# Phosphoribosyl-AMP Cyclohydrolase and an Antibody Fv: Fifteen Changes to Think Through

The target is phosphoribosyl-AMP cyclohydrolase from Candidatus Altiarchaeales archaeon HGW-Altiarchaeales-1.

Target sequence: MLKKRKIDNFDLYTVIAQDYKTNEILMVAYANDEAIIKTYETGKVYYFSTSRKQLWLKGETSGHFQYVKEIYIDCDGDVILYKIEQIGAACHTGNRSCFFRKIE

Starting binder, an antibody Fv with a VH and a VL chain, each numbered sequentially: VH: QVHLQQSGAELLRPGTSVKMSCKASGYTYFRLYIGWTKQRPGHGLEWIGDIDLEDGDTNYNEKFKGKATLTADKSSSTAYMQFSSLTSEDSAIYYCARVLRIGERGEYPLYWGQGTSVTVSS VL: DIILTQDELSNPVTSGESVSISCRSSKSLVDSGGITYLNWFLQRPGQSPQLLIYLVSVRFSGVSDRFSGSGSGTDFTLEISRVKAEDVGVYYCQQNYDYPVTFGGGTKLEIK

Here is the predicted structure of the unmutated complex.
């Protein structure tokens, strides 16, 4: 059973997107109920943007859509894992993954 | 494309039992839940219960506990509903639906089968 | 159990007109996070139910923008603009707030 967390005063699910072929972790984002249902019905990943306070179809403007292949939840239901086919770059910076900055 | 194929119409005598099936096909990336709904003429729609095809976990409307038994075969993506001790009040159309469950709430029957007509007559 | 009440339409509807269908809940359908659990289905003659609207106002995939939902708490409305022959059938509201899941009694739409 999925659990929500309060993120910027919204009750949201945490989502990890992972490349379904390479297992590369591409990004972390948030989803409300509508985003999850839209993802289910279309096969394209939707998120909820807390900064824009609205539903977000990933890739709508860039063409860098995410197509869902498999969905998992973690053992405690805290996080949704989307295994996806990522078209182009997942990150707005142009990087394939948003996790490109190493911390030392 | 999600598709639910239900078993054919049944004509039965009171006091007997019936087992009907609902086979899910088409691509899906979400856990397979099947919900069951009864429709009698003039009585609208009544939720019976649902079953998780992955582990067989069931959730019943209390009204149908002891009457309906939900089972599943995950290898064939088929859900079953059995009614016991049939009466004329069990005459109805029974629908299965592919259900999305998100959390504690939010059970959404997104796609429906064609229905199985059950007639109980003496 | 949560009771959903739907009113009957008083007359058949003229093709091309707009119609409103009401649904009232015996209990608020809003959770602590502000999500409202009310959905709408259409059952055309001889067919199974099909989802039209979920989360009060969100159209399901493939549903015409002639359908819109609104409401809050306990009072909900389905609006159908420019009614067509294909809209004929019975419209059900459904709550998935608490178990058991319940449906309204249905509202029959007929065209004269």
């Amino acid at each position: 059973m999925l659990k929500k967390r309060k993120i910027d005063n919204f009750d949201l699910y945490t989502v990890i997107a992972q490349d379904y072929k390479t297992n590369e972790i591409l990004m972390v984002a948030y989803a409300n109920d509508e985003a999850i249902i839209k993802t289910y019905e279309t096969g394209k990943v939707y998120y909820f943007s807390t900064s824009r306070k609205q539903l977000w179809l990933k890739g709508e403007t860039s063409g860098h859509f995410q197509y869902v292949k498999e969905i998992y939840i973690d053992c405690d239901g805290d996080v949704i894992l989307y295994k996806i086919e990522q078209i182009g770059a997942a990150c707005h910076t142009g990087n394939r993954s948003c996790f490109f900055r190493k911390i030392e | 494309q999600v598709h639910l194929q239900q078993s054919g119409a049944e004509l039965l005598r009171p006091g007997t039992s019936v087992k009907m099936s609902c086979k899910a096909s088409g691509y899906t990336y979400f856990r397979l839940y099947i919900g069951w709904t009864k429709q009698r003429p003039g009585h609208g729609l009544e939720w019976i219960g649902d079953i998780d095809l992955e582990d067989g976990d069931t959730n019943y409307n209390e009204k149908f506990k002891g009457k309906a038994t939900l089972t599943a075969d995950k290898s064939s993506s088929t859900a079953y509903m059995q009614f016991s001790s049939l009466t004329s009040e069990d005459s109805a159309i029974y629908y299965c639906a592919r259900v999305l469950r998100i959390g504690e709430r939010g059970e959404y029957p997104l796609y429906w089968g064609q229905g199985t007509s059950v007639t109980v007559s003496s | 159990d949560i009771i959903l009440t739907q009113d009957e339409l008083s007359n058949p509807v003229t093709s091309g007109e707009s119609v409103s269908i009401s649904c009232r809940s015996s209990k608020s359908l809003v959770d602590s996070g502000g999500i409202t659990y009310l959905n709408w289905f259409l059952q055309r003659p001889g067919q199974s139910p099909q989802l039209l609207i979920y989360l009060v106002s969100v159209r399901f995939s493939g549903v015409s923008d002639r359908f819109s939902g609104s409401g809050s708490g306990t009072d909900f409305t389905l609006e159908i603009s420019r009614v067509k022959a294909e809209d004929v059938g019975v419209y059900y509201c459904q709550q998935n707030y608490d178990y058991p899941v319940t449906f309204g009694g249905g509202t029959k739409l007929e065209i004269k």

All structures and binding outcomes here are computed by a structure prediction model; none was measured in a laboratory.

## Step 1: VL V58K/S61H

Q: Had the starting binder carried VL V58K/S61H, would it have held onto the target more firmly?

A: No, it is predicted to hold less firmly, so the starting design remains the reference. Both positions lie in CDR-L2. Val58 packs against target Glu34; Lys58 keeps that contact and adds a salt bridge, as opposite charges should. His61 keeps the backbone hydrogen bond that Ser61 makes to target Glu41 and also packs on it. Elsewhere, VL Tyr54 loses its hydrogen bond to Glu41 and VH Ile102 loses its packing on target Asp33. Perhaps those losses outweigh the new salt bridge.

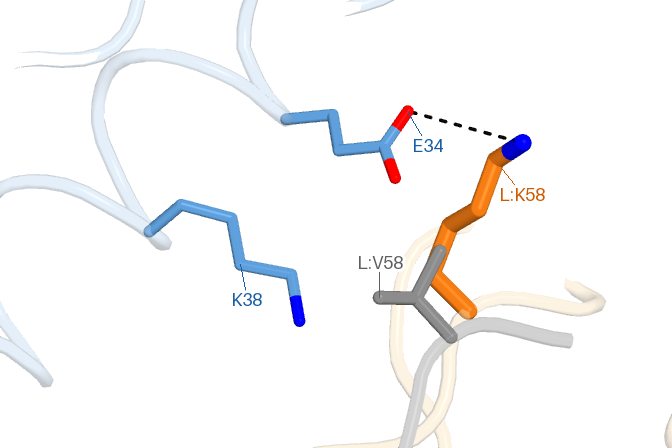
Close-up of VL V58K with target Glu34 and Lys38; the old side chain is gray, the new one orange and the target's residues blue. Throughout, dashed lines are the polar contacts of just the one model drawn; the text goes by what most predictions agree on, which may be fewer bonds.

## Step 2: VH G103L and VL F60M

Q: Would it be possible for you to tell me how binding shifts, if at all, with the VH G103L/VL F60M variant of this binder?

A: The prediction shifts upward, and this variant becomes the reference. In CDR-H3, Gly103 only grazes target Met1, Leu2 and Tyr13, whereas Leu103 packs on Tyr13, Asp33, Ile36 and Ile37. In CDR-L2, Met60 keeps Phe60's packing on Glu41. VH Ile102 gives up Tyr13, Asp33 and Ile36 but gains packing and a backbone-to-backbone hydrogen bond at target Leu2, while VH Glu104 now packs on target Lys4. A plausible reason is that leucine offers the target's isoleucines a greasy surface that glycine lacks, though the two changes were not separated.

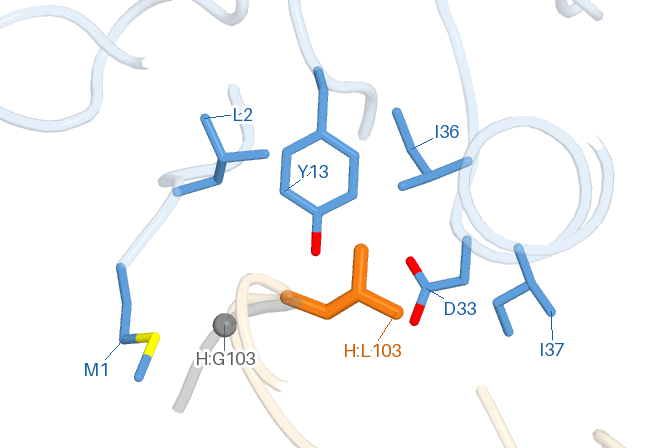
Close-up of VH G103L with target Met1, Leu2, Tyr13, Asp33, Ile36 and Ile37.

## Step 3: VH Y29S/L100I

Q: Should I expect VH Y29S/L100I to boost binding?

A: No, expect roughly no change in the prediction; the reference stays put. In CDR-H1, the Tyr29 side chain hydrogen-bonds to the backbone of target Tyr40 and packs on Val68 and Lys69. Ser29 has only a hydrogen bond to the backbone of Lys69. In CDR-H3, Ile100 packs on target Ile37 and Tyr40 just as Leu100 does. VH Phe30 leaves Tyr40 but picks up Val68 and Glu70, which may offset the smaller side chain at 29. VL Tyr54 also loses its hydrogen bond to Glu41.

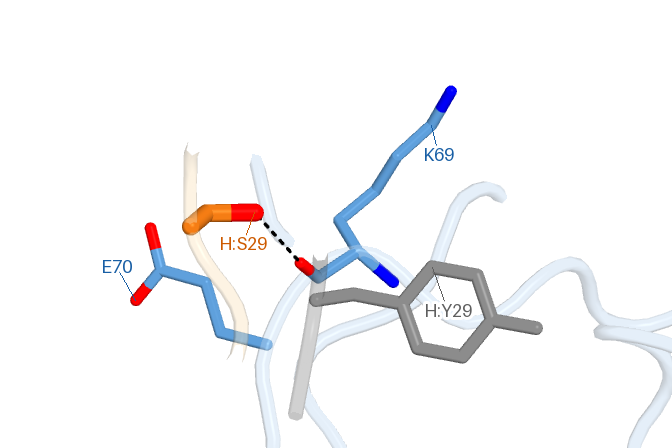
Close-up of VH Y29S with target Lys69 and Glu70, the old binder laid onto the new pose.

## Step 4: VH Y29F/L100Q/L103I and VL S61H

Q: Can you please tell me, is the VH Y29F/L100Q/L103I plus VL S61H variant better, worse, or the same as the reference for binding the target?

A: Much worse, by prediction, and it is not carried forward. The model finds no binding arrangement it trusts, so there are no new contacts to read. At stake are Tyr29's contacts with target Tyr40, Val68 and Lys69, Leu100's packing on Ile37 and Tyr40, Leu103's packing on Tyr13, Asp33, Ile36 and Ile37, and Ser61's hydrogen bonds to Glu41. Polar glutamine may suit the Ile37 and Tyr40 surface poorly, but with four changes at once the blame cannot be assigned.

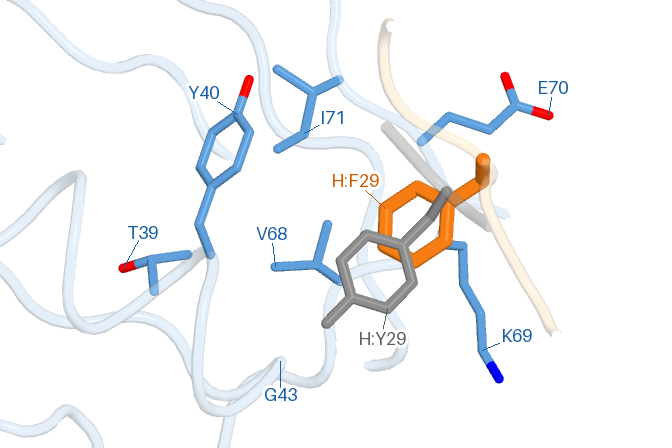
Close-up of VH Y29F with target Thr39, Tyr40, Gly43, Val68, Lys69, Glu70 and Ile71, the variant laid onto the earlier design's pose.

## Step 5: VH Y29W/R98Q

Q: Had the reference carried VH Y29W/R98Q, would it have held onto the target more firmly?

A: Yes, more firmly, according to the prediction, and this becomes the new reference. In CDR-H1, Trp29 gives up Tyr29's hydrogen bond to the backbone of target Tyr40, keeps the packing on Val68 and Lys69, and adds Ile71. Position 98, in CDR-H3, has no steady target contact as either arginine or glutamine. Tryptophan's larger aromatic surface may more than repay the lost hydrogen bond, although R98Q could contribute in some way the contacts don't show.

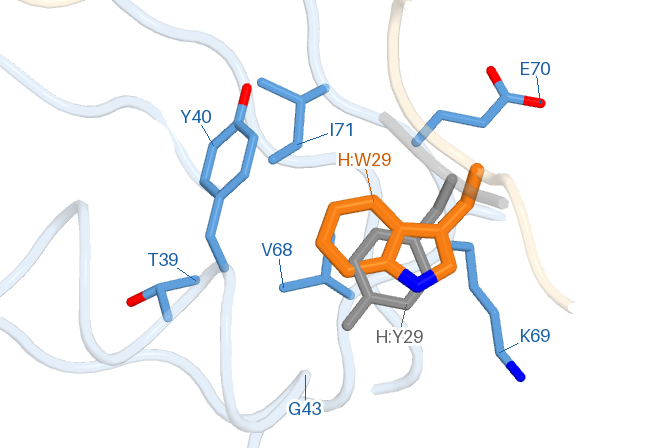
Close-up of VH Y29W with target Thr39, Tyr40, Gly43, Val68, Lys69, Glu70 and Ile71.

## Step 6: VH W29F/E104Y and VL Y37R/L55Y

Q: Would it be possible for you to tell me how binding shifts, if at all, with the VH W29F/E104Y plus VL Y37R/L55Y variant?

A: It shifts sharply downward in the prediction, and the reference is kept. Again the model settles on no reliable pose. Before the changes, Trp29 packs on target Val68, Lys69 and Ile71. In CDR-H3, Glu104 hydrogen-bonds through its side chain to the backbone of Lys4, packs on Lys4 and Tyr13, and uses its own backbone to hydrogen-bond to Tyr13. Tyr37 in CDR-L1 lightly touches Lys4 and Asp33, and Leu55 in CDR-L2 packs on Asp33 and Glu34. Losing a negative charge beside Lys4 may hurt, but nothing here isolates it.

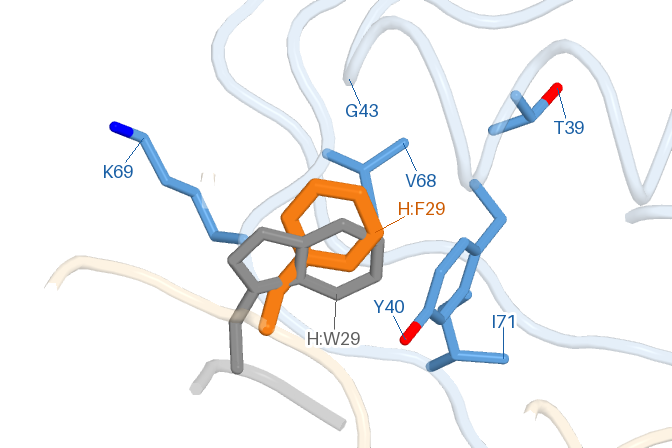
Close-up of VH W29F with target Thr39, Tyr40, Gly43, Val68, Lys69 and Ile71.

## Step 7: VH R101E and VL M60N

Q: Should I expect VH R101E/VL M60N to boost binding?

A: No, expect a decline in predicted binding; the reference is unchanged. In CDR-H3, Glu101 still packs on target Met1, as Arg101 does. In CDR-L2, Met60 packs on Glu41, while Asn60 makes only slight contact with it. Neighboring VL Tyr54 and Ser61 gain packing on Glu41, but Ser61 loses one of its hydrogen bonds there. The shorter, more polar asparagine may simply cover less of the target than methionine, though the charge reversal at 101 could matter too.

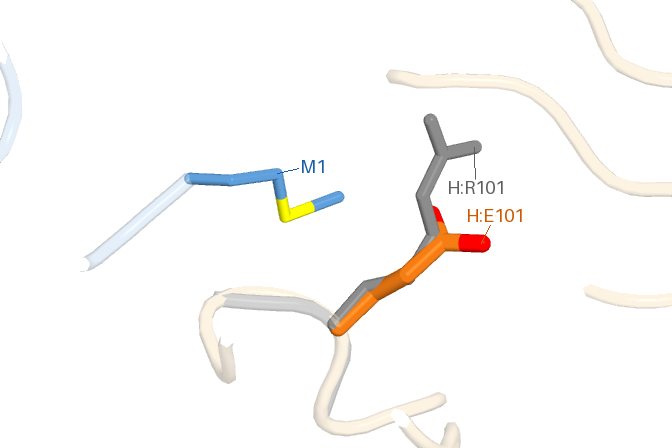
Close-up of VH R101E with target Met1.

## Step 8: VH R101P/L103I and VL Y54F/R59Y

Q: Can you please tell me, is the VH R101P/L103I plus VL Y54F/R59Y variant better, worse, or the same as the reference for binding the target?

A: Much worse, the model predicts, so the reference stands. In CDR-H3, Pro101 keeps only a faint contact with target Met1, and Ile103 holds Tyr13 and Ile36 but loses Asp33 and Ile37. Nearby, VH Glu104 loses its side chain's hydrogen bond to Lys4 and its packing on Lys4 and Tyr13. VL residue 54 is a framework position beside CDR-L2: Phe54 still packs on Ile37 and adds Glu34, but without tyrosine's hydroxyl it presumably cannot make the old hydrogen bond to Glu41. Tyr59, in CDR-L2, retains Arg59's backbone hydrogen bond to Lys38. Which loss matters most is unclear.

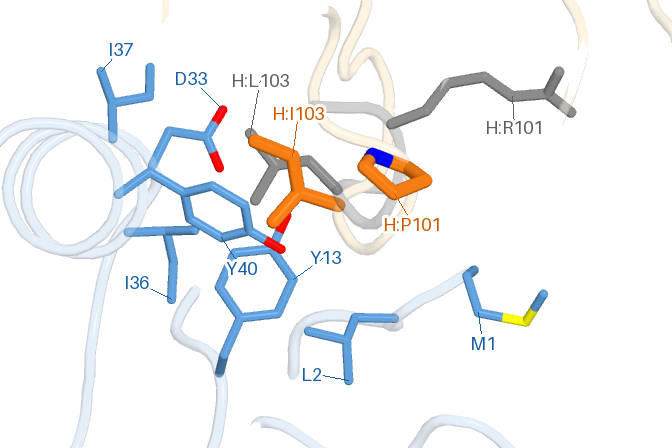
Close-up of VH L103I and R101P with target Met1, Leu2, Tyr13, Asp33, Ile36, Ile37 and Tyr40.

## Step 9: VH E104I/Y108G

Q: Had the reference carried VH E104I/Y108G, would it have held onto the target more firmly?

A: No, far less firmly, by prediction, and the reference is retained. The model offers no dependable pose. Both changes fall in CDR-H3. Glu104 serves target Lys4 and Tyr13 through hydrogen bonds and packing, and Tyr108 packs on Ile37. Isoleucine has no charge to set beside Lys4, and glycine has no side chain to lay on Ile37, so either change could plausibly do harm; the pair cannot be untangled.

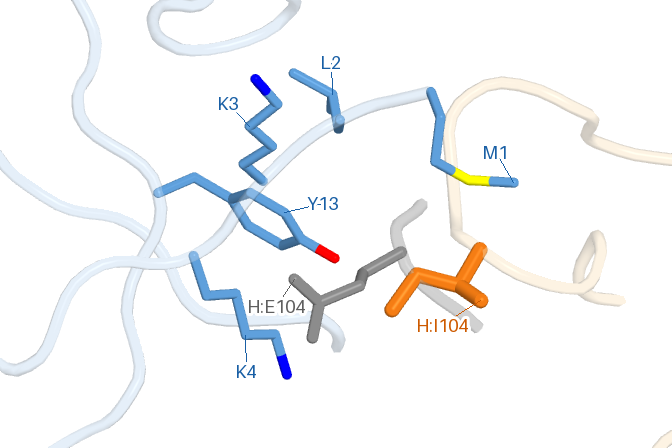
Close-up of VH E104I with target Met1, Leu2, Lys3, Lys4 and Tyr13.

## Step 10: VH L103G/Y108F

Q: Would it be possible for you to tell me how binding shifts, if at all, with the VH L103G/Y108F variant?

A: Predicted binding shifts strongly downward, and the reference holds. Both positions are in CDR-H3. Gly103 falls back to light touches on target Met1, Leu2 and Tyr13, losing Leu103's packing on Asp33, Ile36 and Ile37. Phe108 still packs on Ile37, as Tyr108 does. VH Ile102 trades packing on Leu2 and Tyr40 for Tyr13, and Glu104 loses its hydrogen bond to the Lys4 backbone. Gains at Tyr40 by VH Trp29 and Gln98 don't rescue the prediction. The missing greasy side chain at 103 is a likely contributor, not a proven one.

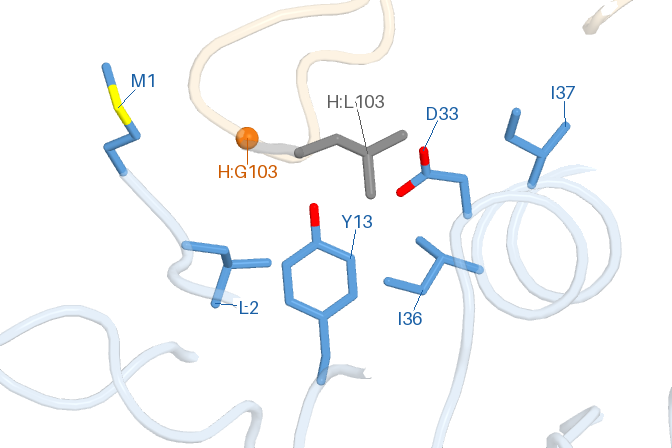
Close-up of VH L103G with target Met1, Leu2, Tyr13, Asp33, Ile36 and Ile37.

## Step 11: VH I102Q/L103W/Y111Q and VL V58I

Q: Should I expect VH I102Q/L103W/Y111Q plus VL V58I to boost binding?

A: No, expect a steep decline in the prediction; the reference remains. In CDR-H3, Gln102 exchanges Ile102's packing on target Leu2 and Tyr40, and its backbone bond to Leu2, for a hydrogen bond to Tyr13. Trp103 abandons all four of Leu103's partners and packs on Met1 and Lys3 instead, with a backbone-to-backbone hydrogen bond to Leu2. Gln111 loses Tyr111's slight touch on Glu41, while Ile58 in CDR-L2 still packs on Glu34. VH Glu104 also loses its contacts with Lys4. Tryptophan may be too bulky for leucine's place, but the changes came together.

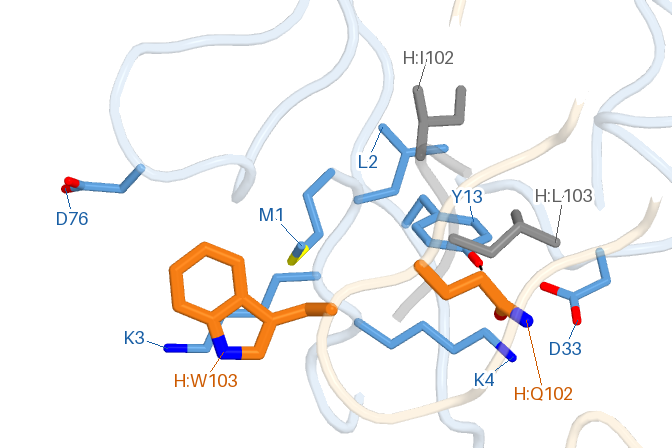
Close-up of VH L103W and I102Q with target Met1, Leu2, Lys3, Lys4, Tyr13, Asp33 and Asp76, the old binder laid onto the new pose.

## Step 12: VH L103Q and VL Y37H

Q: Can you please tell me, is the VH L103Q/VL Y37H variant better, worse, or the same as the reference for binding the target?

A: Much worse, in the model's prediction, so nothing is carried forward. In CDR-H3, Gln103 packs on and hydrogen-bonds to target Tyr13 but loses Asp33, Ile36 and Ile37. In CDR-L1, His37 lightly touches Asp33 where Tyr37 also reaches Lys4. VH Ile102 loses its contacts with Leu2, and VH Arg101 its packing on Met1. A polar side chain is probably a poor match for the two isoleucines, and one hydrogen bond doesn't appear to compensate.

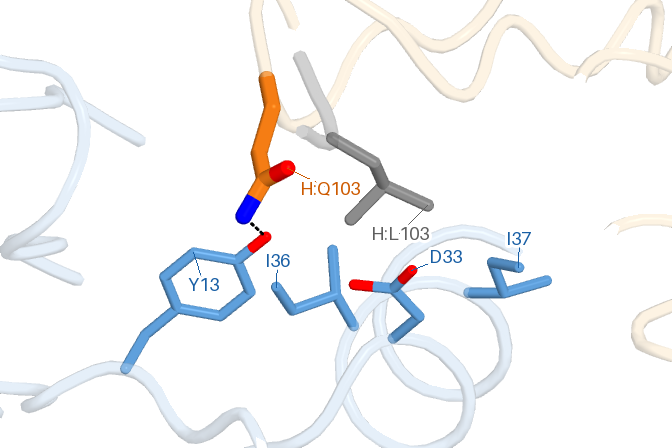
Close-up of VH L103Q with target Tyr13, Asp33, Ile36 and Ile37.

## Step 13: VH E54D/Y111W and VL I35V/S61I

Q: Had the reference carried VH E54D/Y111W plus VL I35V/S61I, would it have held onto the target more firmly?

A: Yes, more firmly, by prediction, and this variant becomes the reference. In CDR-L2, Ile61 keeps the backbone hydrogen bond to target Glu41 and swaps Ser61's other hydrogen bond for packing on Glu41 and Thr42. The rest is quieter: position 54 in CDR-H2 has no steady contact either way, Trp111 in CDR-H3 brushes Tyr40 as well as Glu41, and Val35 in CDR-L1 touches Lys4 and Asp33 as lightly as Ile35 did. VH Tyr27 gains a hydrogen bond to the backbone of Lys69, and Trp29 adds Thr39 and Tyr40. Extra apolar surface at 61 may help, but credit can't be divided among the four.

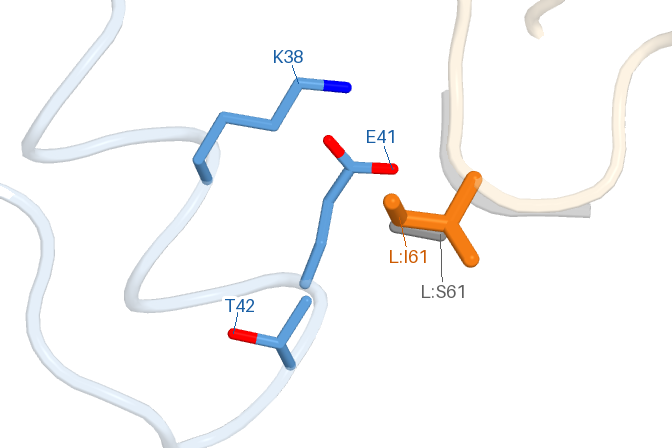
Close-up of VL S61I with target Lys38, Glu41 and Thr42.

## Step 14: VH Y108H/L110Q

Q: Would it be possible for you to tell me how binding shifts, if at all, with the VH Y108H/L110Q variant?

A: The prediction shifts far downward, leaving the reference in place. Both positions are in CDR-H3. His108 still packs on target Ile37, but Gln110 replaces Leu110's packing on Tyr40 with faint touches on Ile37, Tyr40 and Glu41. VH Tyr27 loses its hydrogen bond to the Lys69 backbone and VL Tyr54 its bond to Glu41, while VL Tyr37 gains one to Asp33. Polar glutamine probably suits Tyr40's ring less well than leucine, though histidine's share is unknown.

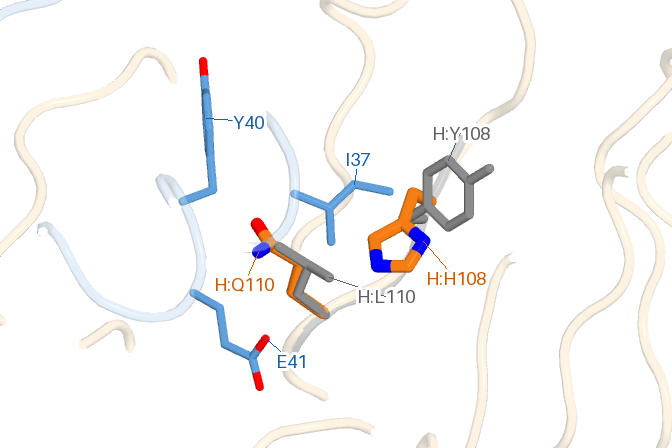
Close-up of VH L110Q and Y108H with target Ile37, Tyr40 and Glu41.

## Step 15: VH Y27L and VL Y37R

Q: Should I expect VH Y27L/VL Y37R to boost binding?

A: No, expect a decline in predicted binding; the reference stays. In CDR-H1, Leu27 has no steady target contact, having lost Tyr27's hydrogen bond to the backbone of Lys69, and Trp29 no longer packs on Thr39. In CDR-L1, Arg37 forms a salt bridge with target Asp33 but also sits near Lys4, which carries the same charge. That repulsion may cancel part of the gain, and leucine cannot replace tyrosine's hydrogen bond.

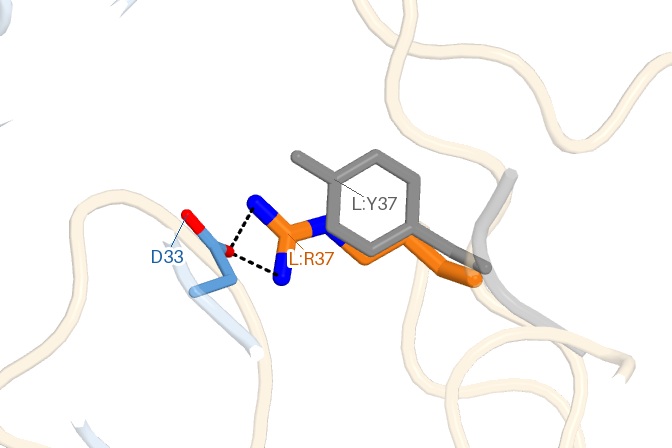
Close-up of VL Y37R with target Asp33.

## The final design

The best design overall is the one from step 13, predicted to bind far better than the start. It carries VH Y29W, E54D, R98Q, G103L and Y111W, and VL I35V, F60M and S61I.

Final binder: VH: QVHLQQSGAELLRPGTSVKMSCKASGYTWFRLYIGWTKQRPGHGLEWIGDIDLDDGDTNYNEKFKGKATLTADKSSSTAYMQFSSLTSEDSAIYYCAQVLRILERGEYPLWWGQGTSVTVSS VL: DIILTQDELSNPVTSGESVSISCRSSKSLVDSGGVTYLNWFLQRPGQSPQLLIYLVSVRMIGVSDRFSGSGSGTDFTLEISRVKAEDVGVYYCQQNYDYPVTFGGGTKLEIK

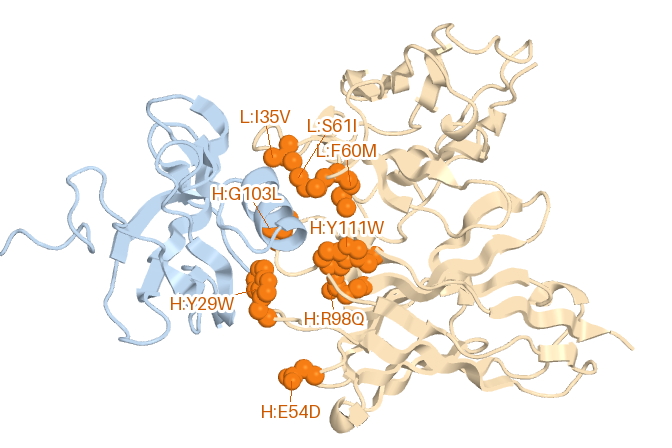
The whole final complex, target pale blue and binder pale orange, with the side chains that differ from the start as orange spheres.

## What this target wants from a binder

The predictions favor a greasy CDR-H3 centered on VH Leu103, set against target Tyr13, Asp33, Ile36 and Ile37. Glycine, isoleucine, glutamine and tryptophan there all appear in variants predicted to be much worse, always with other changes. Around it, Ile102, Leu100 and Leu110 supply apolar contacts; isoleucine looks tolerable at 100, while glutamine at any of the three appears only in failures. Glu104 suits Lys4, and neither tyrosine nor isoleucine fared well in its place. Tyr108 packs on Ile37, yet phenylalanine and histidine keep that contact in variants that still fail, so its role is uncertain.

In CDR-H1, the predictions favor a broad aromatic at VH 29, with tryptophan ahead of tyrosine; Tyr27 adds a hydrogen bond to Lys69's backbone.

On VL, Tyr54 can both pack on Ile37 and hydrogen-bond to Glu41, and apolar residues at 55, 58, 60 and 61 line Asp33, Glu34, Glu41 and Thr42. Added charge is no shortcut: Lys58 and Arg37 each form a salt bridge in variants predicted to be worse. Best avoided, on this evidence, are polar replacements in the greasy center and the loss of Glu104, with the caution that nearly every lesson comes from changes made together.